The target is a bacterial DUF4332 domain-containing protein.

Target sequence: MTRLTEIEQIGSSYVDRLEDAGVETVEALLAACRTAAGRIELGRRTGISENLLLGWAQRAELETIDNLSEEFADLIEAAGVGGLQQLAEFDEAELLELLERSNERSQIVIELPDPYQVSDWISQAKSLPRLIEY

Starting binder sequence: SKLERSIARDARTIARLTREYNEAVRAGVTTAAQRRRVHRLGSLIGANLASYYDGRALLARLEAERRRNQ

Predicted starting complex, target first:
């Protein structure tokens, strides 16, 4: 159970509003943001945009993948891949090519992930529980 | 207020991250590790700036509402 205060990417004024709405952990954020209706309601209560809430939830969902480093999670996000559902739709070659193209522009990593890492992430994305409904 | 304290914390976090960013740039941005650190610090500064300004906008709105209800 990870408290939102531990996540530097979520600033203190956002954490304050989320806590006032009863959302104090990553798990609570995922639960509140599970459905589109939930994101709409939390957005109304906190004044935080639905897109920002979805993005935080998608990153938290992505981080349920074992053996995914923070820098590779950043690369996947920069490539425009949001959450496990979208990640699971790739095959190994497609994802690796997309990450390569993204990194050519962003230079987030020096070394691209190897094919076994990419294949493993996709396999996990297919089998892990979906935490976000679109 | 609690909101005012959280905005102040954002400001302190931004100040700290900015100092770290400047130190990292002065140390050099030639290795992979150096570039990753500078990139991460920049990303964190941006995220905390968004929180800071969004919090200030909320505070201003709440203060305006309070004045109207007096």
């Amino acid at each position: 159970m990870t408290r939102l205060t531990e996540i530097e990417q979520i600033g203190s004024s956002y954490v304050d509003r989320l806590e006032d709405a009863g959302v104090e952990t990553v798990e609570a954020l995922l639960a509140a943001c599970r459905t589109a209706a939930g994101r709409i309601e939390l957005g109304r209560r906190t004044g935080i945009s639905e897109n920002l809430l979805l993005g935080w939830a998608q990153r938290a969902e992505l981080e349920t993948i074992d053996n995914l480093s923070e820098e590779f999670a950043d690369l996947i996000e920069a490539a425009g891949v949001g959450g496990l559902q979208q990640l699971a739709e790739f095959d190994e070659a497609e994802l690796l090519e997309l990450l390569e193209r993204s990194n050519e522009r962003s230079q987030i990593v020096i070394e691209l992930p190897d094919p076994y890492q990419v294949s493993d992430w996709i396999s996990q994305a297919k089998s892990l529980p979906r935490l976000i409904e679109y | 207020s609690k909101l005012e304290r959280s905005i102040a914390r954002d400001a302190r976090t931004i100040a700290r991250l900015t100092r770290e960013y400047n130190e990292a740039v002065r140390a050099g941005v030639t290795t992979a590790a150096q570039r990753r650190r500078v990139h991460r610090l920049g990303s964190l500064i941006g995220a905390n700036l968004a929180s800071y300004y969004d919090g200030r906008a909320l505070l201003a709105r709440l203060e305006a509402e309070r004045r109207r209800n007096q």

Every structure and every effect on binding described here is a computed prediction, not a measurement.

What happens with S6→N, in the binder's first helix, where the serine rests against target S12 and D16? The mutant is a much poorer predicted binder than the starting design, which remains the template. Asparagine keeps those contacts and adds a hydrogen bond to D16, but binder S51 loses hydrogen bonds to target S13. The larger side chain may disturb how the binder sits, at a cost the new bond cannot repay.

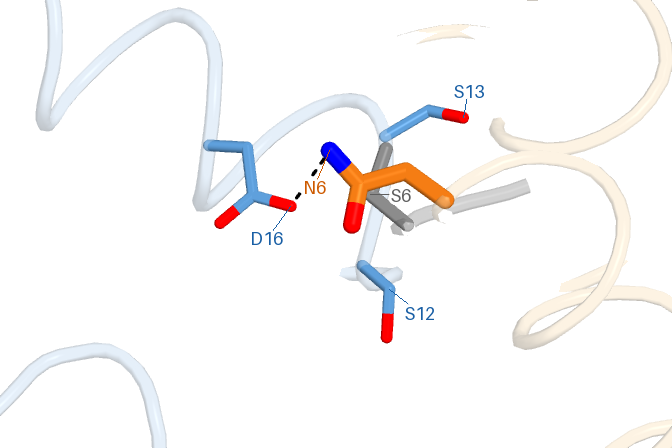
S6→N near target S12, S13 and D16, with the old side chain in gray, the new one in orange and the target's residues in blue. Here and below, any dashes link polar atoms that lie close in one sampled model; the text goes by what most predictions agree on, which may be fewer bonds.

How does R36→T fare in the second helix, where the arginine forms a salt bridge with target E71? The modelled interaction gets stronger, and this mutant becomes the template. Threonine hydrogen-bonds to the backbone of target Q107 and lies against I108, while binder R35 gains a hydrogen bond to Q107 and binder H39 reaches target S106. A short polar side chain probably lets the helix settle against this loop, which seems worth more than the salt bridge.

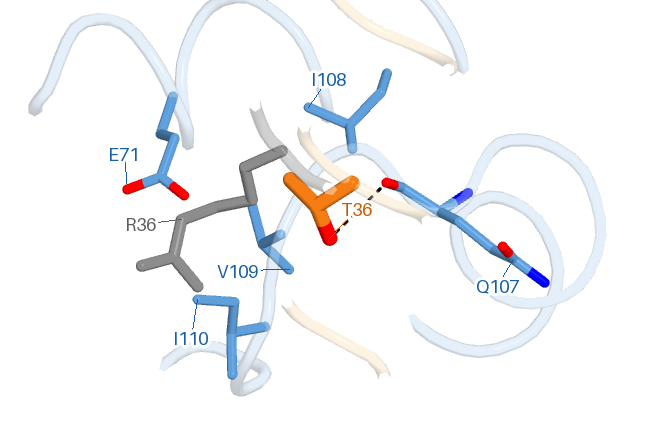
R36→T with target E71 and Q107 to I110.

Binder S51, in the second helix, nestles against target G11 and Y14 and hydrogen-bonds to S13. What does S51→E do? It is predicted to be strongly deleterious. No reliable bound arrangement emerges, so there are no new contacts to interpret. The serine lies close to the target's backbone, where a longer, charged side chain probably has no room.

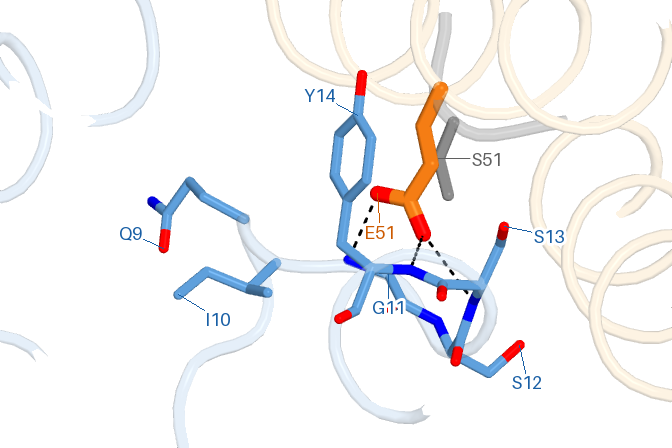
S51→E with target Q9 to Y14.

Does A32→S matter, given that this second-helix alanine only grazes target I110? The substitution is predicted to be neutral, and the template keeps alanine. Serine brushes target I110 and E111, and some contacts shift elsewhere without a net effect. The position appears too peripheral for an added hydroxyl to count.

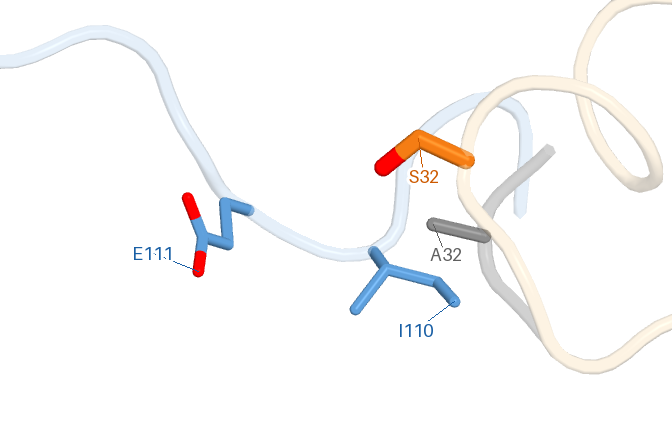
A32→S near target I110 and E111, with the old binder laid onto the new pose.

What about S51→Y, which keeps a hydroxyl at the binder position beside target G11, S13 and Y14? This mutant is a far poorer predicted binder, with no dependable placement on the target. Tyrosine carries its hydroxyl at the far end of a large ring, so it is unlikely to reproduce the serine's short-range hydrogen bonding. As with glutamate, crowding is a plausible cause.

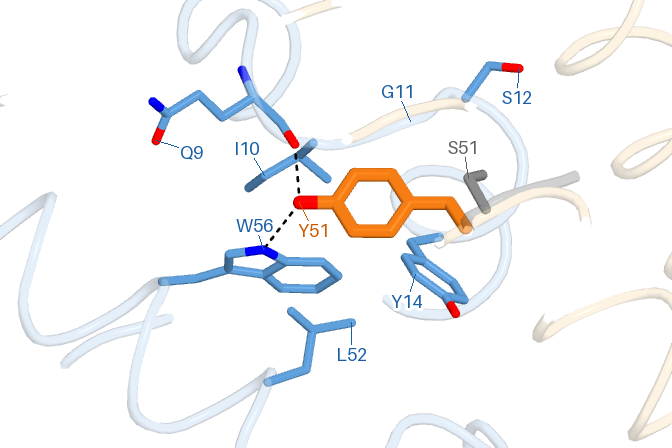
S51→Y with target Q9 to S12, Y14, L52 and W56.

L44, on the binder's second helix, lies against target E8 and Q9. How does L44→R compare? The modelled interaction gets much weaker. Arginine does form a salt bridge with E8, but the leucine's packing against both residues is gone. Even glutamate and glutamine have nonpolar stretches in their side chains, and covering them seems more valuable here than pairing charges.

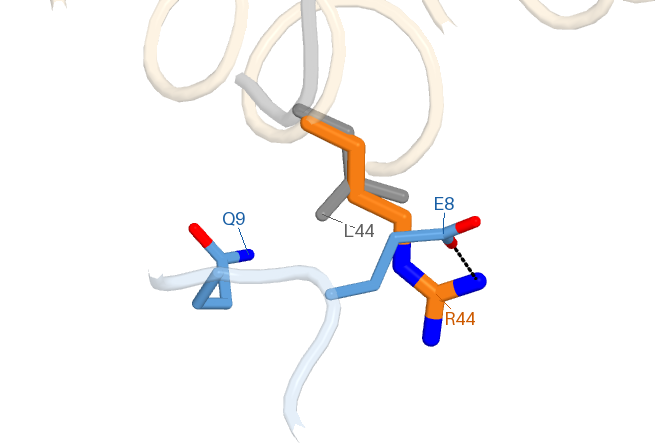
L44→R with target E8 and Q9.

In the template, second-helix R35 leans on target Q107 and hydrogen-bonds to it. What follows from R35→S? Predicted binding is essentially unchanged, and arginine stays. Serine makes only glancing contact with Q107, so the arginine's hydrogen bond appears dispensable. This also suggests that the bond was not the main source of the gain from R36→T.

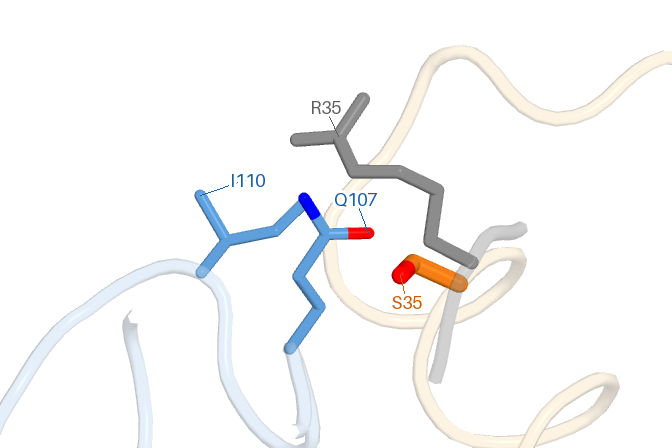
R35→S near target Q107 and I110, with the old binder laid onto the new pose.

What comes of G55→T, where the second-helix glycine is only just within reach of target S13 and R17? The result is a much poorer predicted binder. Threonine presses against S13 and hydrogen-bonds to R17, but the binder's first helix rearranges its contacts. It gains hydrogen bonds, while K2 stops packing against target D16, and S6 and D10 stop packing against target S12. The glycine may leave space that the two proteins need to fit closely.

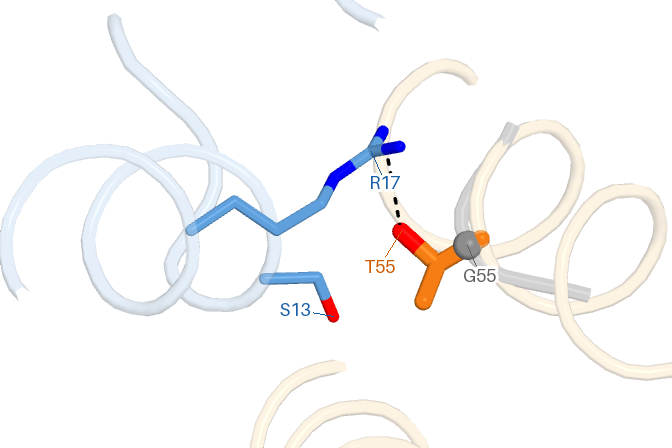
G55→T with target S13 and R17.

Now consider R35→Q: how does an uncharged amide compare with the binder arginine that bonds to target Q107? It is predicted to be neutral and is not carried forward. Glutamine rests on target I110 instead, and binder T36 and H39 lose their packing against target I108 and S106. With arginine, serine and glutamine all performing alike, position 35 seems to ask little of its side chain.

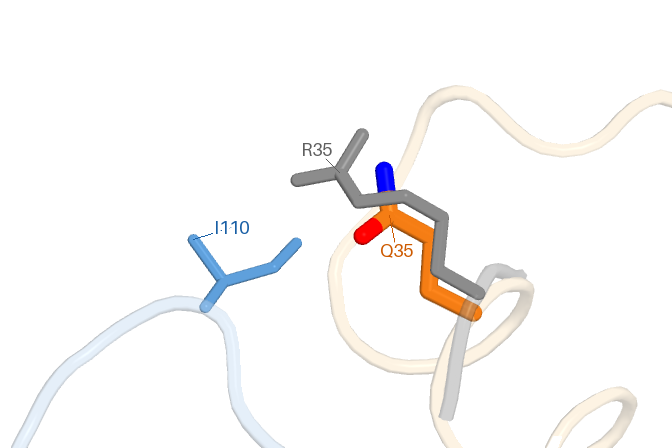
R35→Q near target I110, with the old binder laid onto the new pose.

Back on the first helix, binder R9 lies against target S12. What is the effect of R9→N? The modelled interaction is about as strong as before, so the template stands. Asparagine scarcely reaches S12, and farther away binder R40 picks up a salt bridge with target D74. The arginine's contact probably contributes little, although the distant gain could mask a small loss.

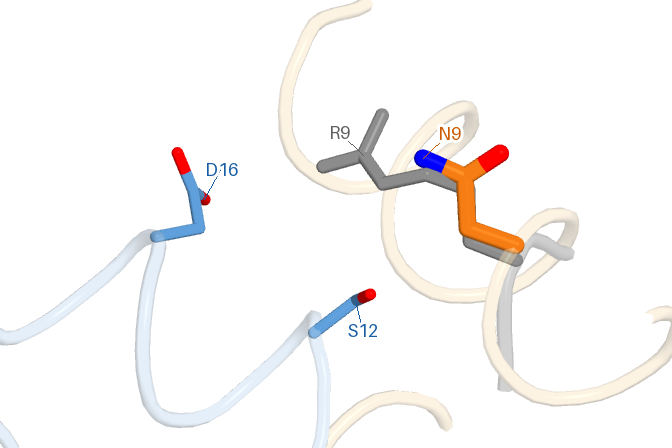
R9→N with target S12 and D16.

How does the binder respond to S51→V, a compact nonpolar replacement for the serine that meets target G11, S13 and Y14? The substitution is predicted to be highly deleterious, and once more the binder finds no convincing position. Valine has no hydroxyl, and it branches right beside the backbone. Together with glutamate and tyrosine, it suggests a site that needs a very small side chain, short-range hydrogen bonding, or both.

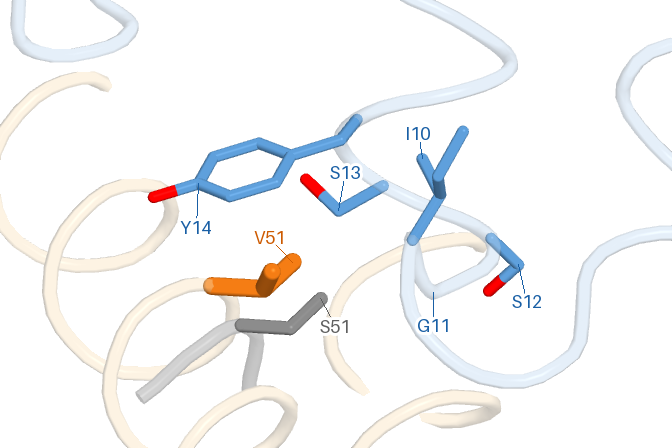
S51→V with target I10 to Y14.

And L44→D, which puts a negative charge where the binder's leucine covers target E8 and Q9? The modelled interaction weakens sharply. Aspartate loses the packing and sits near the like charge of E8, while binder R40 ends up close to another positive residue, target R59. Repulsion may add to the damage, but since arginine also fared badly at position 44, loss of the leucine's nonpolar contact is the likelier common cause.

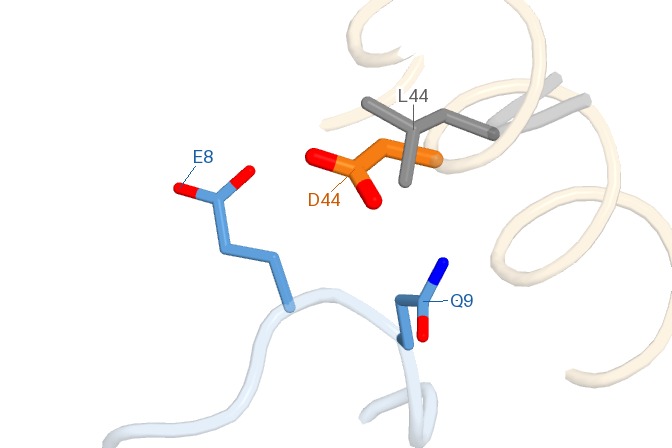
L44→D with target E8 and Q9.

Binder D54, on the second helix, hydrogen-bonds to target Y14 and forms a salt bridge with R17. What does D54→W bring? The mutant is a better predicted binder and takes over as the template, with T36 retained. Tryptophan spreads across target S13, Y14, R17, G47 and I48 and hydrogen-bonds to the backbone of G47. Nearby, binder S51 trades some of its bonding to target S13 for a bond to the Y14 backbone, and binder D10 gains a bond to S13. The broad ring, with its NH donor, probably covers enough surface to outweigh the lost polar contacts.

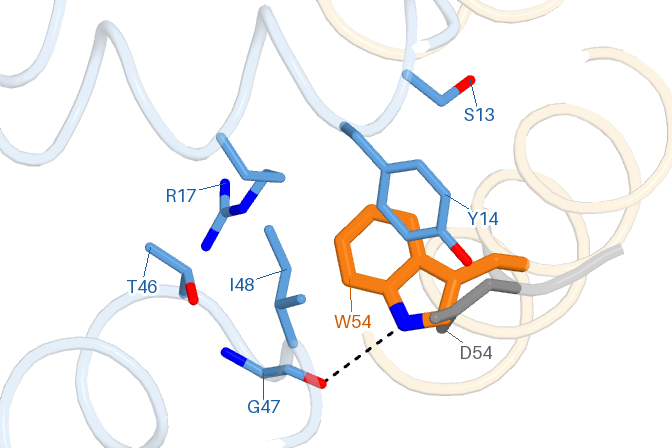
D54→W with target S13, Y14, R17 and T46 to I48.

What does A32→P do to a binder whose alanine now rests on target I110? It is predicted to make no real difference, and alanine is kept. Proline touches I110 only lightly, while neighboring binder A33 moves into contact with it. Proline often disrupts helices, but is probably tolerated here because it sits near the start of one. Like the serine result, this points to an undemanding edge of the interface.

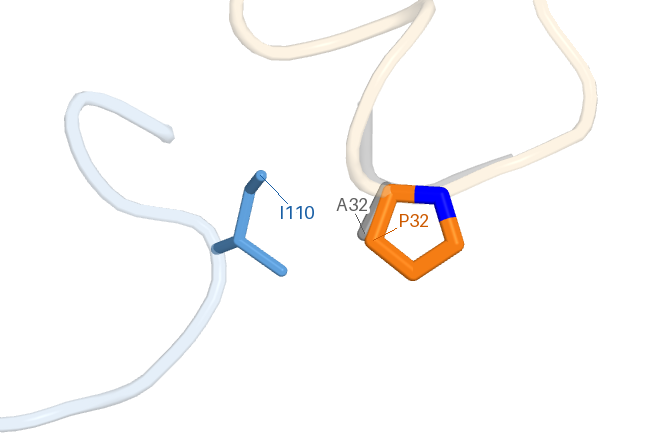
A32→P with target I110.

What happens when W54→V puts a smaller hydrophobic residue in place of the binder ring that spans target S13, Y14, R17, G47 and I48? The mutant is a far poorer predicted binder and has no trustworthy bound structure. Valine can neither reach across that patch nor donate a side-chain hydrogen bond to G47. Hydrophobic character alone appears insufficient, especially as the polar aspartate supported a well-defined complex.

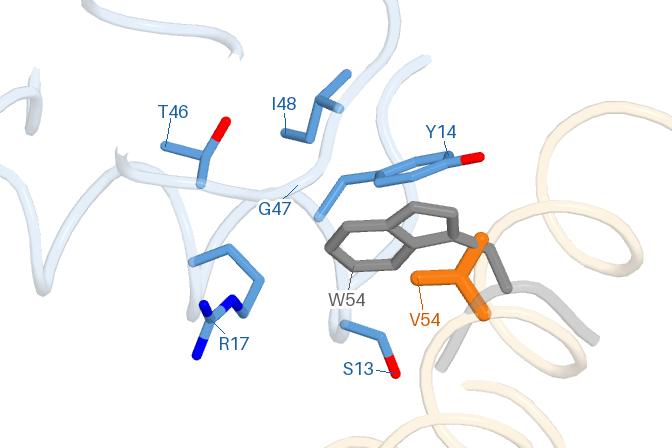
W54→V with target S13, Y14, R17 and T46 to I48.

What is the result of W54→G, which removes the binder side chain lying between target Y14, R17 and the G47 loop altogether? Here the modelled interaction becomes much weaker. Glycine just skims R17, and a new contact between binder S6 and target S13 does not compensate. Glycine may also loosen the helix, but like valine it offers neither the tryptophan's reach nor the aspartate's polar bonds, which is the simpler explanation.

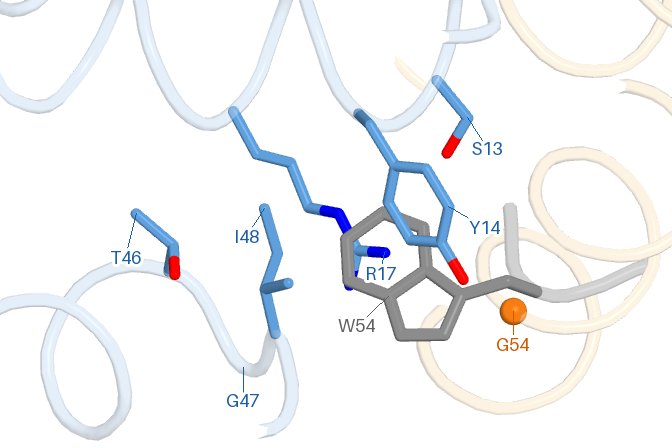
W54→G with target S13, Y14, R17 and T46 to I48.

The best design overall carries R36→T and D54→W. It is a better predicted binder than the starting design, and its interface is modelled with confidence.

Final binder sequence: SKLERSIARDARTIARLTREYNEAVRAGVTTAAQRTRVHRLGSLIGANLASYYWGRALLARLEAERRRNQ

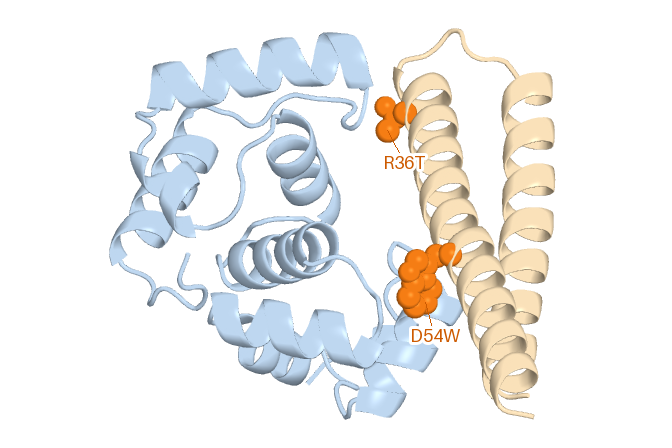
The final complex, with the target in pale blue, the binder in pale orange and the side chains that differ from the start as orange spheres.

So what does this target want from a binder? The predictions favor a close fit along target E8 to R17, supplied chiefly by the binder's second helix. That means leucine at 44 to cover target E8 and Q9, a small serine at 51 to bond with the target's backbone, and tryptophan at 54 to stretch from target Y14 and R17 to G47 and I48. At the target's Q107 loop, they favor a short hydrogen-bonding threonine at binder position 36. Binder K2, D10, R16 and N48 add polar contacts throughout, though their individual worth is untested, while positions 9, 32 and 35 tolerate the substitutions tried.

The predictions argue against enlarging binder S6, S51 or G55, putting either charge at 44, or shrinking W54 to valine or glycine. A new hydrogen bond or salt bridge is no guarantee of progress on this surface: both beneficial substitutions give up a salt bridge for a side chain that lies against the target and bonds to its backbone.